# Side-chain replacements in a nanobody against an Enterococcus glucose-subfamily IIA component

The starting design is a nanobody (VHH) modelled with all three binding loops, CDR1 to CDR3, against the IIA component of an Enterococcus glucose-subfamily phosphotransferase system (PTS).

Target sequence: MTELFSVGSGRLVNLSEVEDEVFSQKMLGDGYGLLTDDTKLYSPVSGTVSMVYDTGHALGIQAEDGTEILIHVGIDTVELDRSVFDPKVRPGDKVDQKTVLTVVNWQRIQENGYDATVLVVSLGKQVARLASSEWISQGVPVVKVLP

Starting nanobody: EVQLVESGGGLVQAGDSLRLSCTASGRISKYDPIAWFRQAPGKEREFVSVIFPEVGRADYADSVRGRFSISADSAKNTVYLQMNSLKPEDTAVYYCAVLPLSLVSRLRSPGVYLHWGQGTQVTVSS

Predicted starting complex, target first:
């Protein structure tokens, strides 16, 4: 069963609290949110990078069991570009929880009024919470992907 | 270079059914939602339906819920809109559009969609 690790250190946020209906209503699937000051975001799972959006605001990872994991940095951030997001991976790269996926300029996100919540979603799946506290260190298990 | 091509429009009578197709080509992520919008003469482009093809999850405008059904055939890069119990008020040019994933995206807002088809005319006579 695939576990999703925290992509950074910070405060966990429930998807239901996000001001985006796609994610708050779990239209793509279930997962977790994170508010972090860490400029480096790490892979939540061992797998292979399946896609990196041209803007760099989101990327996808296929876990070893075939589960697709979406990492979306901030809300409405598709409007930003590579001056804010510096992806360090390409489609086809193998990654694990020690692999930097991207470097993020949080100041640019916040100065433009964007919500900086990082969302980690298992496509088409539900999850069970593993983490017991609101604060989490990078690389600690957050949720378990349910069948 | 994303291209979307709609087909299947036509003239029908009230109560009839019609099936629209939207075939996508180019660099479209299978995770991106694909939507139908429509525009009647003199009106703003309005949301009809959206699907997330990878997960199969769909949503509908209230005016079409229960009458229209959206589906995807990922193997053909095609999204379908089955329109049943058509009414004269459904007369419009129907457009398909693709949204890159965005967390502030309002799936029902045409302004967030980056790629559009040319449209197909649906005319429903009473």
């Amino acid at each position: 069963m695939t576990e999703l690790f925290s992509v950074g250190s910070g405060r966990l946020v429930n998807l239901s609290e996000v001001e985006d209906e796609v994610f708050s209503q779990k239209m793509l699937g279930d997962g977790y949110g994170l508010l972090t000051d860490d400029t480096k975001l790490y892979s939540p799972v061992s797998g292979t990078v399946s896609m990196v959006y041209d803007t760099g605001h989101a990327l996808g990872i296929q876990a070893e069991d075939g589960t697709e994991i979406l990492i979306h940095v901030g809300i409405d951030t598709v409007e930003l570009d590579r001056s804010v997001f510096d992806p360090k991976v390409r489609p086809g790269d193998k990654v694990d929880q020690k692999t930097v996926l991207t470097v993020v300029n949080w100041q640019r996100i916040q100065e433009n009024g964007y919500d900086a919540t990082v969302l980690v979603v298992s496509l088409g799946k539900q999850v069970a919470r593993l983490a017991s506290s609101e604060w989490i260190s990078q690389g600690v298990p957050v949720v378990k992907v349910l069948p | 270079e994303v291209q979307l091509v709609e087909s299947g429009g036509g003239l029908v009578q009230a109560g009839d059914s019609l099936r629209l197709s939207c075939t996508a080509s180019g660099r479209i992520s299978k995770y991106d939602p694909i939507a139908w919008f429509r525009q009647a003469p003199g009106k703003e482009r309005e949301f009809v339906s959206v699907i997330f093809p990878e997960v199969g999850r769909a949503d509908y405008a209230d005016s079409v819920r229960g009458r229209f059904s959206i589906s995807a055939d990922s193997a053909k890069n095609t999204v379908y809109l089955q329109m049943n119990s058509l009414k004269p008020e459904d007369t419009a040019v129907y457009y398909c559009a693709v949204l890159p994933l965005s967390l502030v995206s309002r799936l029902r807002s045409p302004g967030v969609y980056l790629h559009w088809g040319q449209g197909t005319q649906v005319t429903v006579s009473s």

Numbering runs sequentially along each chain, without an antibody scheme. Residues belong to the nanobody unless marked as the target's.

In CDR1, Arg27 forms a salt bridge with target Asp54, while Tyr31 and Asp32 hydrogen-bond to target Glu68 and Tyr53, respectively. In CDR2, Phe52 covers target Val22, Met27 and Leu28. CDR3 rests Leu101 against target Leu28, Tyr53 and Leu70.

Every structure and effect described here is computed rather than measured. Each candidate is built from, and compared with, the reference: the best design so far.

## The loop edges

The first candidate changes proline 100 to phenylalanine and valine 104 to histidine in CDR3, and predicted binding is essentially unchanged. Both original residues only graze the target. Phe100 now meets target Tyr53 and His104 hydrogen-bonds to target Glu19 and Asp20, but these additions bring no net benefit, so the reference stays.

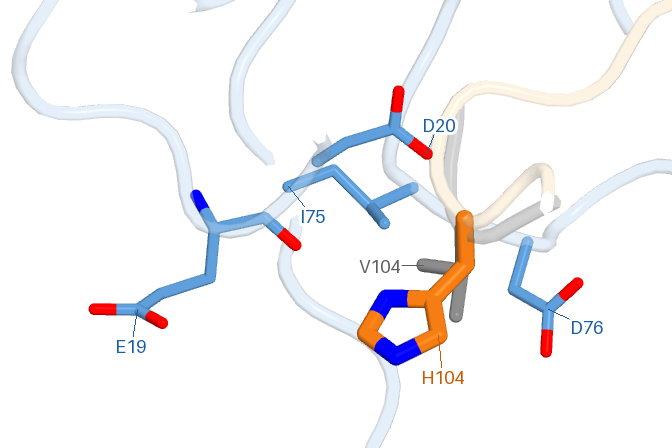
Valine 104 to histidine near target Glu19, Asp20 and Asp76, with the old side chain gray, the new one orange and target residues blue. Dashes in these pictures mark polar contacts in a single prediction; the description keeps to bonds found in a majority of the models.

With serine 29 to isoleucine in CDR1 and valine 55 to phenylalanine in CDR2, predicted binding is reduced. Val55 normally lies against target Leu123 and Gly124, where a ring may be too bulky. The candidate cannot be placed reliably, so the cause is uncertain, and it is dropped.

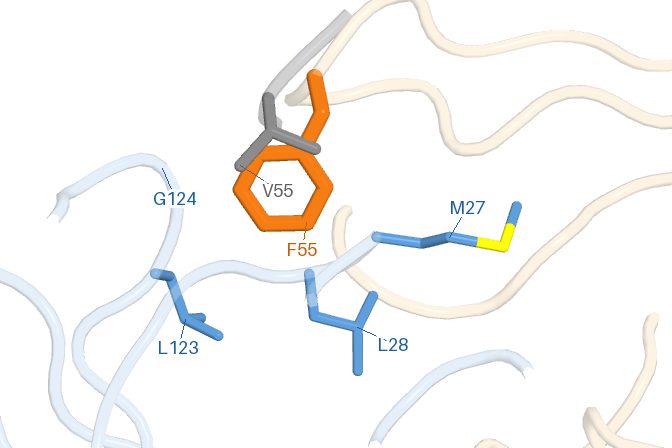
Valine 55 to phenylalanine, with target Met27, Leu28, Leu123 and Gly124.

Arginine 106 to lysine, alone in CDR3, leaves predicted binding about the same and is not retained. The charge is conserved, and neither side chain holds a steady contact in this pose.

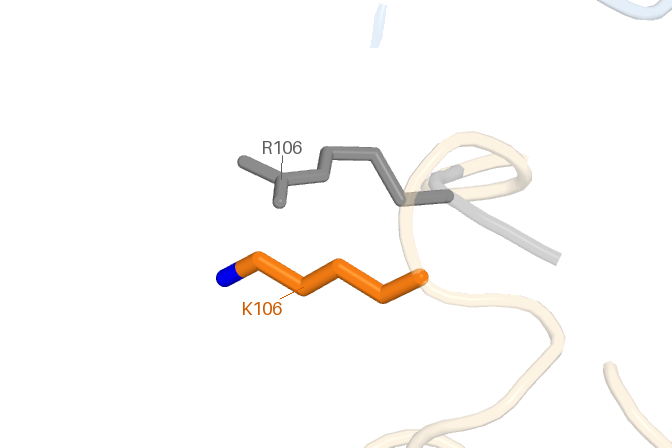
Arginine 106 to lysine, with no target residue close enough to be drawn.

For leucine 103 to phenylalanine with leucine 107 to methionine, predicted binding is again much the same. Phe103 reaches target Val78 and Glu79, but Met107 loosens the hold on target Val22. Gain and loss may cancel, and the reference stands.

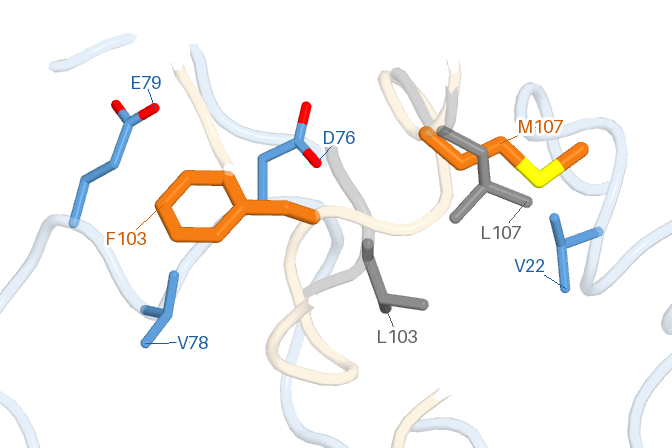
Leucine 103 to phenylalanine and leucine 107 to methionine near target Val22, Val78 and Glu79, with the old binder overlaid on the new pose.

The next candidate combines aspartate 32 to methionine, leucine 103 to lysine, valine 104 to isoleucine and leucine 107 to asparagine. Predicted binding is reduced, and the candidate is discarded. Met32 cannot reproduce the aspartate's hydrogen bond to target Tyr53, and Asn107 is a polar partner for target Val22, but with no dependable pose these are only possible causes.

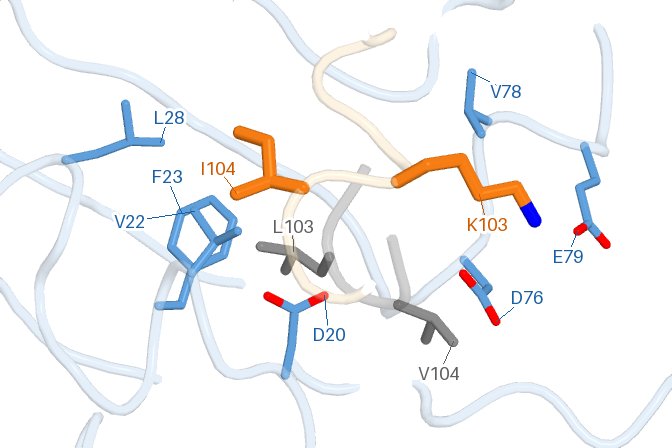
Leucine 103 to lysine and valine 104 to isoleucine near target Asp20, Asp76 and Val78, with the variant overlaid on the earlier pose.

Arginine 27 to leucine, phenylalanine 52 to leucine, proline 100 to serine and leucine 103 to isoleucine together also reduce predicted binding. The set removes the charge paired with target Asp54 and shrinks the side chain over target Met27. The pose is again uncertain, no single replacement can be blamed, and none is kept.

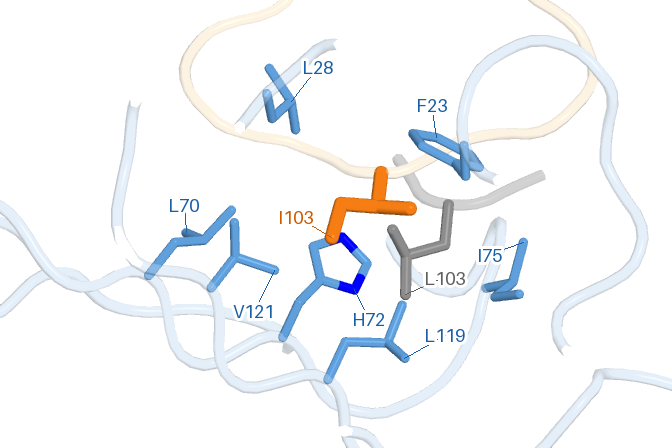
Leucine 103 to isoleucine, with target Phe23, Leu28, Leu70 and His72.

## CDR3 and the hydrophobic centre

Arginine 57 to lysine, serine 102 to lysine, serine 105 to leucine and leucine 114 to glutamate improve predicted binding, giving a new reference. Lys57 stays against target Met27 but loses a hydrogen bond to the backbone of target Lys26. Lys102 keeps the contact with target Val78, Leu105 trades a backbone hydrogen bond for side-chain contact with target Asp20, and position 114 remains off the interface. Longer side chains at 102 and 105 may bury more surface, though their effects are not isolated.

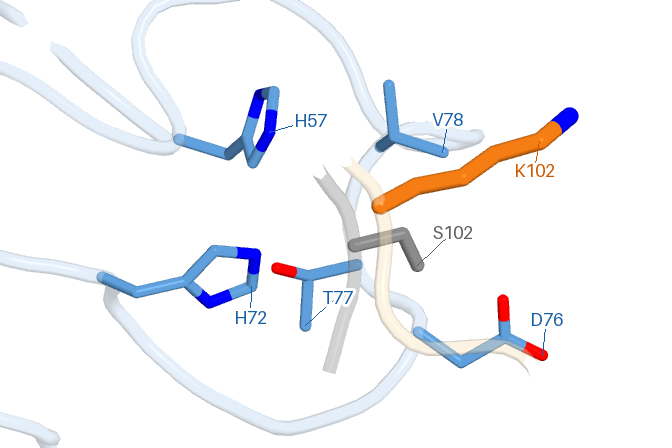
Serine 102 to lysine, with target His57, His72, Asp76 and Val78.

Predicted binding is improved further by leucine 101 to methionine alone, which is carried forward. Leucine touches target Leu28, Tyr53 and Leu70, whereas methionine reaches target Met51. Meanwhile, Leu103 gains target Tyr53 and Leu105 gains target Val22 and Phe23. The flexible, unbranched side chain may let the whole loop settle better onto this hydrophobic surface.

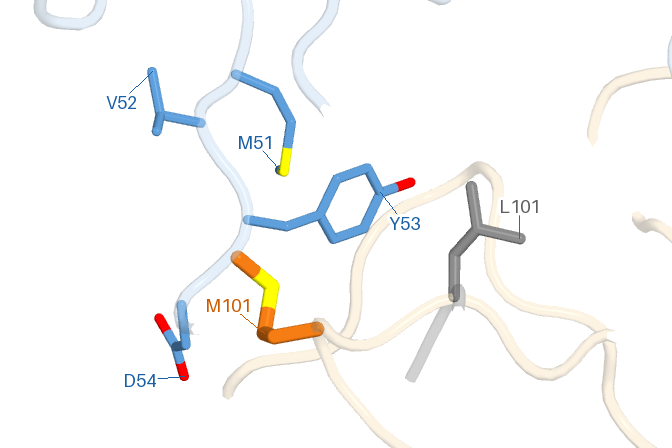
Leucine 101 to methionine near target Met51 and Tyr53, with the old binder overlaid on the new pose.

When proline 53 to arginine in CDR2 accompanies methionine 101 to leucine, predicted binding is greatly reduced. Position 53 has no steady contact either way. Leu101 regains its former partners while Leu103 loses target Tyr53, suggesting that the previous rearrangement is undone. The reference is kept.

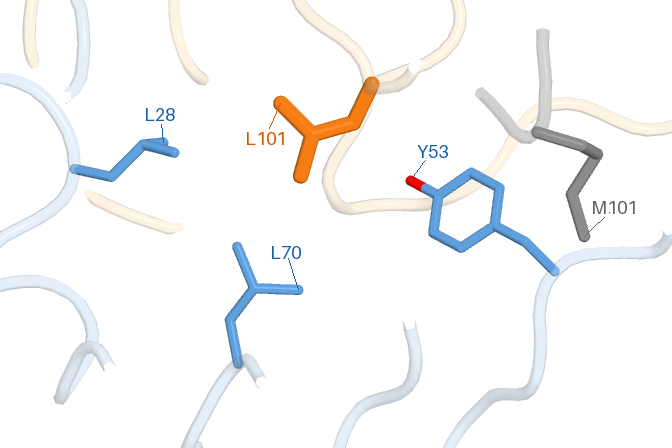
Methionine 101 to leucine near target Leu28, Tyr53 and Leu70, with the old binder overlaid on the new pose.

## The acidic rim and CDR1

Leucine 103 to tyrosine, arginine 106 to lysine and leucine 107 to tyrosine give improved predicted binding, and all are adopted. The pose shifts: position 103 moves from the hydrophobic centre to target Val78, Met101 meets target Leu28, and Arg27 loses its salt bridge. Arg106 had come to pair with target Asp76 and Glu79; lysine keeps the latter and touches target Val78. Tyr107 retains target Val22 and adds a hydrogen bond to target Glu21, as suits a ring with a hydroxyl where nonpolar and acidic surfaces meet.

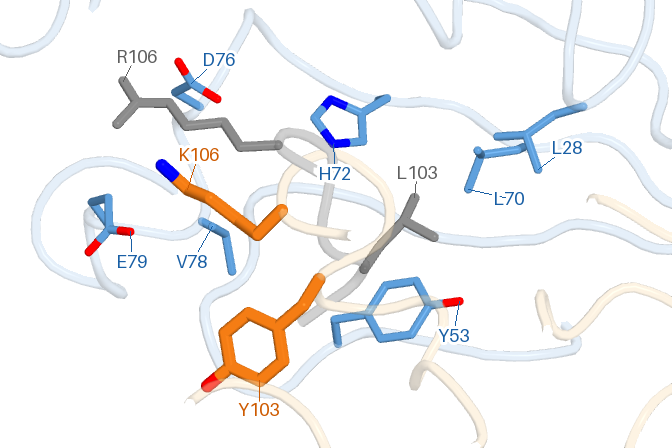
Leucine 103 to tyrosine and arginine 106 to lysine, with target Leu28, Tyr53, Asp76, Val78 and Glu79.

Serine 29 to aspartate with proline 53 to arginine improves predicted binding and becomes the reference. Neither position steadily touches the target before or after, so direct contacts do not explain the gain, although Leu105 newly reaches target His72. Arg53 is evidently tolerated here, which points to Leu101 in the earlier loss.

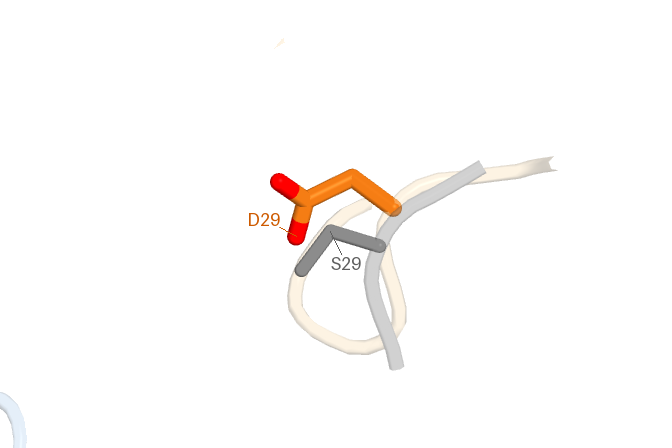
Serine 29 to aspartate, with no target residue within drawing distance.

Tyrosine 31 to glycine and leucine 105 to methionine yield reduced predicted binding and are set aside. Glycine gives up the ring's contacts with target Glu68 and Leu123. Met105 keeps target Asp20, Phe23, His72 and Ile75 but misses target Val22. Either loss could matter.

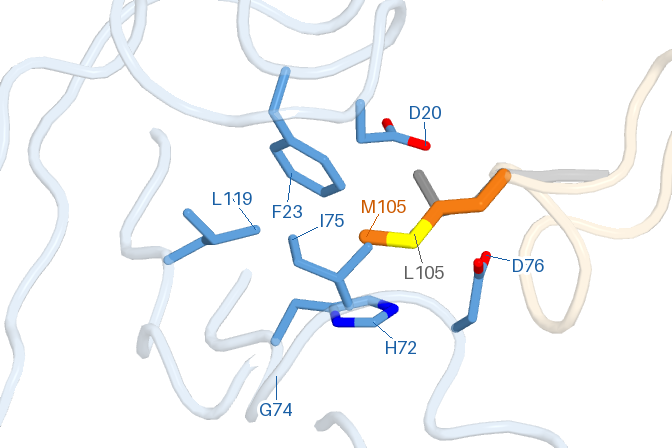
Leucine 105 to methionine, with target Asp20, Phe23, His72 and Ile75.

Predicted binding is likewise reduced by tyrosine 31 to alanine with lysine 57 to asparagine, and the reference holds. Ala31 makes no steady contact. Asn57 bonds to the backbone of target Met27, whereas lysine lay against that residue and bonded to the backbone of target Gln25. Both candidates lacking Tyr31 fare worse, suggesting that the ring matters, though it is never replaced alone.

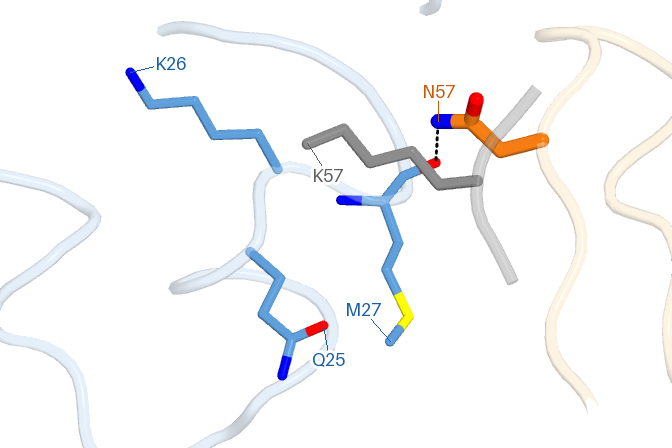
Lysine 57 to asparagine, with target Gln25, Lys26 and Met27.

Changing methionine 101 to tyrosine and lysine 106 to tyrosine sharply reduces predicted binding, and both are rejected. A rigid ring may fit poorly against target Leu28, and Tyr106 cannot form the salt bridge with target Glu79. No trustworthy pose emerges to distinguish these explanations.

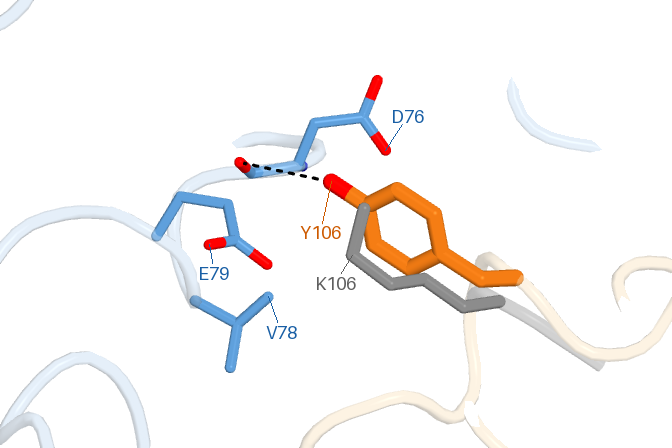
Lysine 106 to tyrosine, with target Asp76, Val78 and Glu79.

## CDR2 and the neighbouring CDR3 contacts

With phenylalanine 52 to leucine and aspartate 59 to asparagine, predicted binding is improved, and the pair enters the reference. Leu52 gives up target Val22 and Leu28, keeping only target Met27. Asp59 sat near the like-charged target Glu21, whereas neutral Asn59 lies against target Met27. Relief of that repulsion plausibly helps, as may new contacts from Val55 to target Leu123 and from Met101 to target Tyr53.

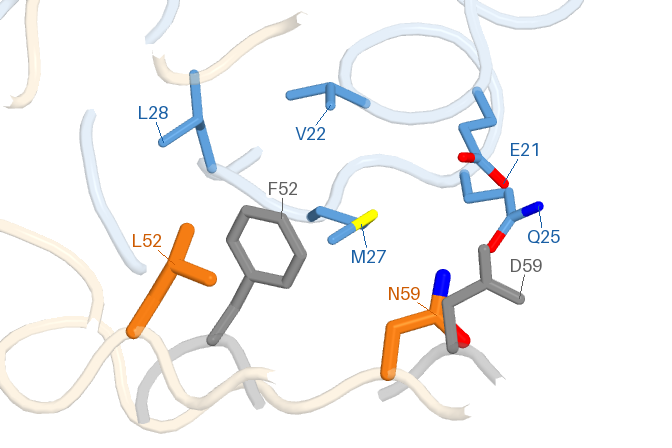
Phenylalanine 52 to leucine and aspartate 59 to asparagine, with target Glu21, Val22, Met27 and Leu28.

Methionine 101 to leucine with lysine 102 to serine leaves predicted binding greatly reduced, so neither is kept. Leu101 only brushes target Leu28 and Tyr53, which methionine engaged. Ser102 gains a backbone hydrogen bond to target His57 but loses lysine's contact with target Val78 and its salt bridge to target Asp54.

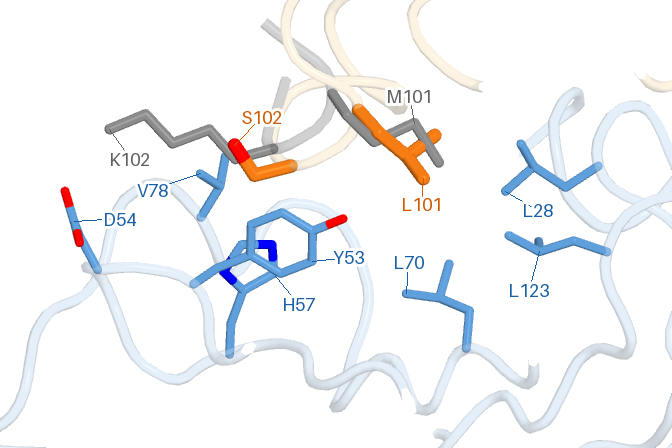
Lysine 102 to serine and methionine 101 to leucine, with target Leu28, Tyr53, Asp54, His57 and Val78.

Lysine 57 to arginine, asparagine 59 to tyrosine, valine 104 to alanine and arginine 108 to leucine also bring a large reduction in predicted binding. Arg57 and Tyr59 gain hydrogen bonds to the backbone of target Lys26 and Met27. However, Ala104 slackens the contact with target Leu28, and both the salt bridge from position 108 and the hydrogen bond from Tyr107 to target Glu21 disappear. These losses appear to outweigh the gains, and the reference stays.

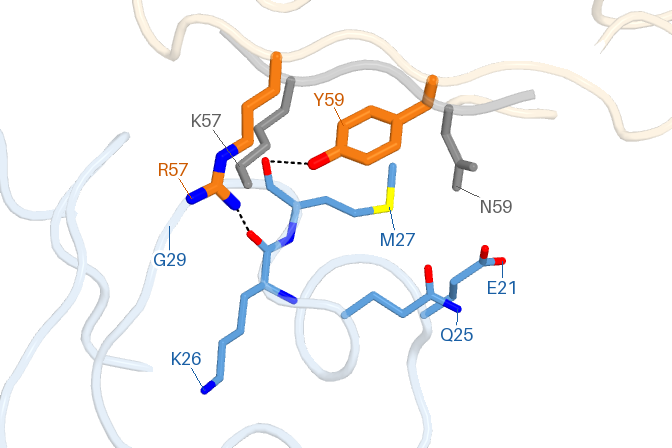
Asparagine 59 to tyrosine and lysine 57 to arginine, with target Glu21, Gln25, Lys26 and Met27.

## The complete interface

The best design is the reference that acquired Leu52 and Asn59. It also carries Asp29, Arg53, Lys57, Met101, Lys102, Tyr103, Leu105, Lys106, Tyr107 and Glu114. Its interface is modelled with confidence, and its predicted binding is greatly improved over the start.

Final nanobody: EVQLVESGGGLVQAGDSLRLSCTASGRIDKYDPIAWFRQAPGKEREFVSVILREVGKANYADSVRGRFSISADSAKNTVYLQMNSLKPEDTAVYYCAVLPMKYVLKYRSPGVYEHWGQGTQVTVSS

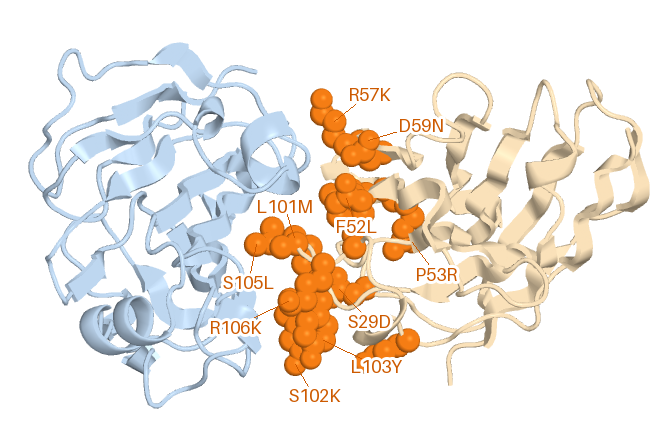
The final complex, with the target pale blue, the binder pale orange and side chains that differ from the start as orange spheres.

The predictions favor a CDR3 that covers the target's hydrophobic centre and complements its acidic rim. The clearest preference is flexible methionine over leucine at 101, which finally lies against target Leu28 and Tyr53. Val104 adjoins it, Leu105 meets target Val22, Phe23, His72 and Ile75, and Tyr103 rests on target Val78. At the rim, Lys102, Lys106 and Arg108 pair with target Asp54, Glu79 and Glu21, respectively, with Tyr107 also bonding to target Glu21. Outside CDR3, the favored arrangement has an aromatic residue at 31 and a compact one at 55 beside target Leu123, with Leu52, Lys57 and Asn59 around target Met27.

Mostly on the evidence of combined replacements, the predictions disfavor shrinking Tyr31, placing rings at 55 or 101, removing the rim's positive partners, and leaving an acid near target Glu21. Extra hydrogen bonds do not appear to compensate for lost hydrophobic contacts and charge pairs.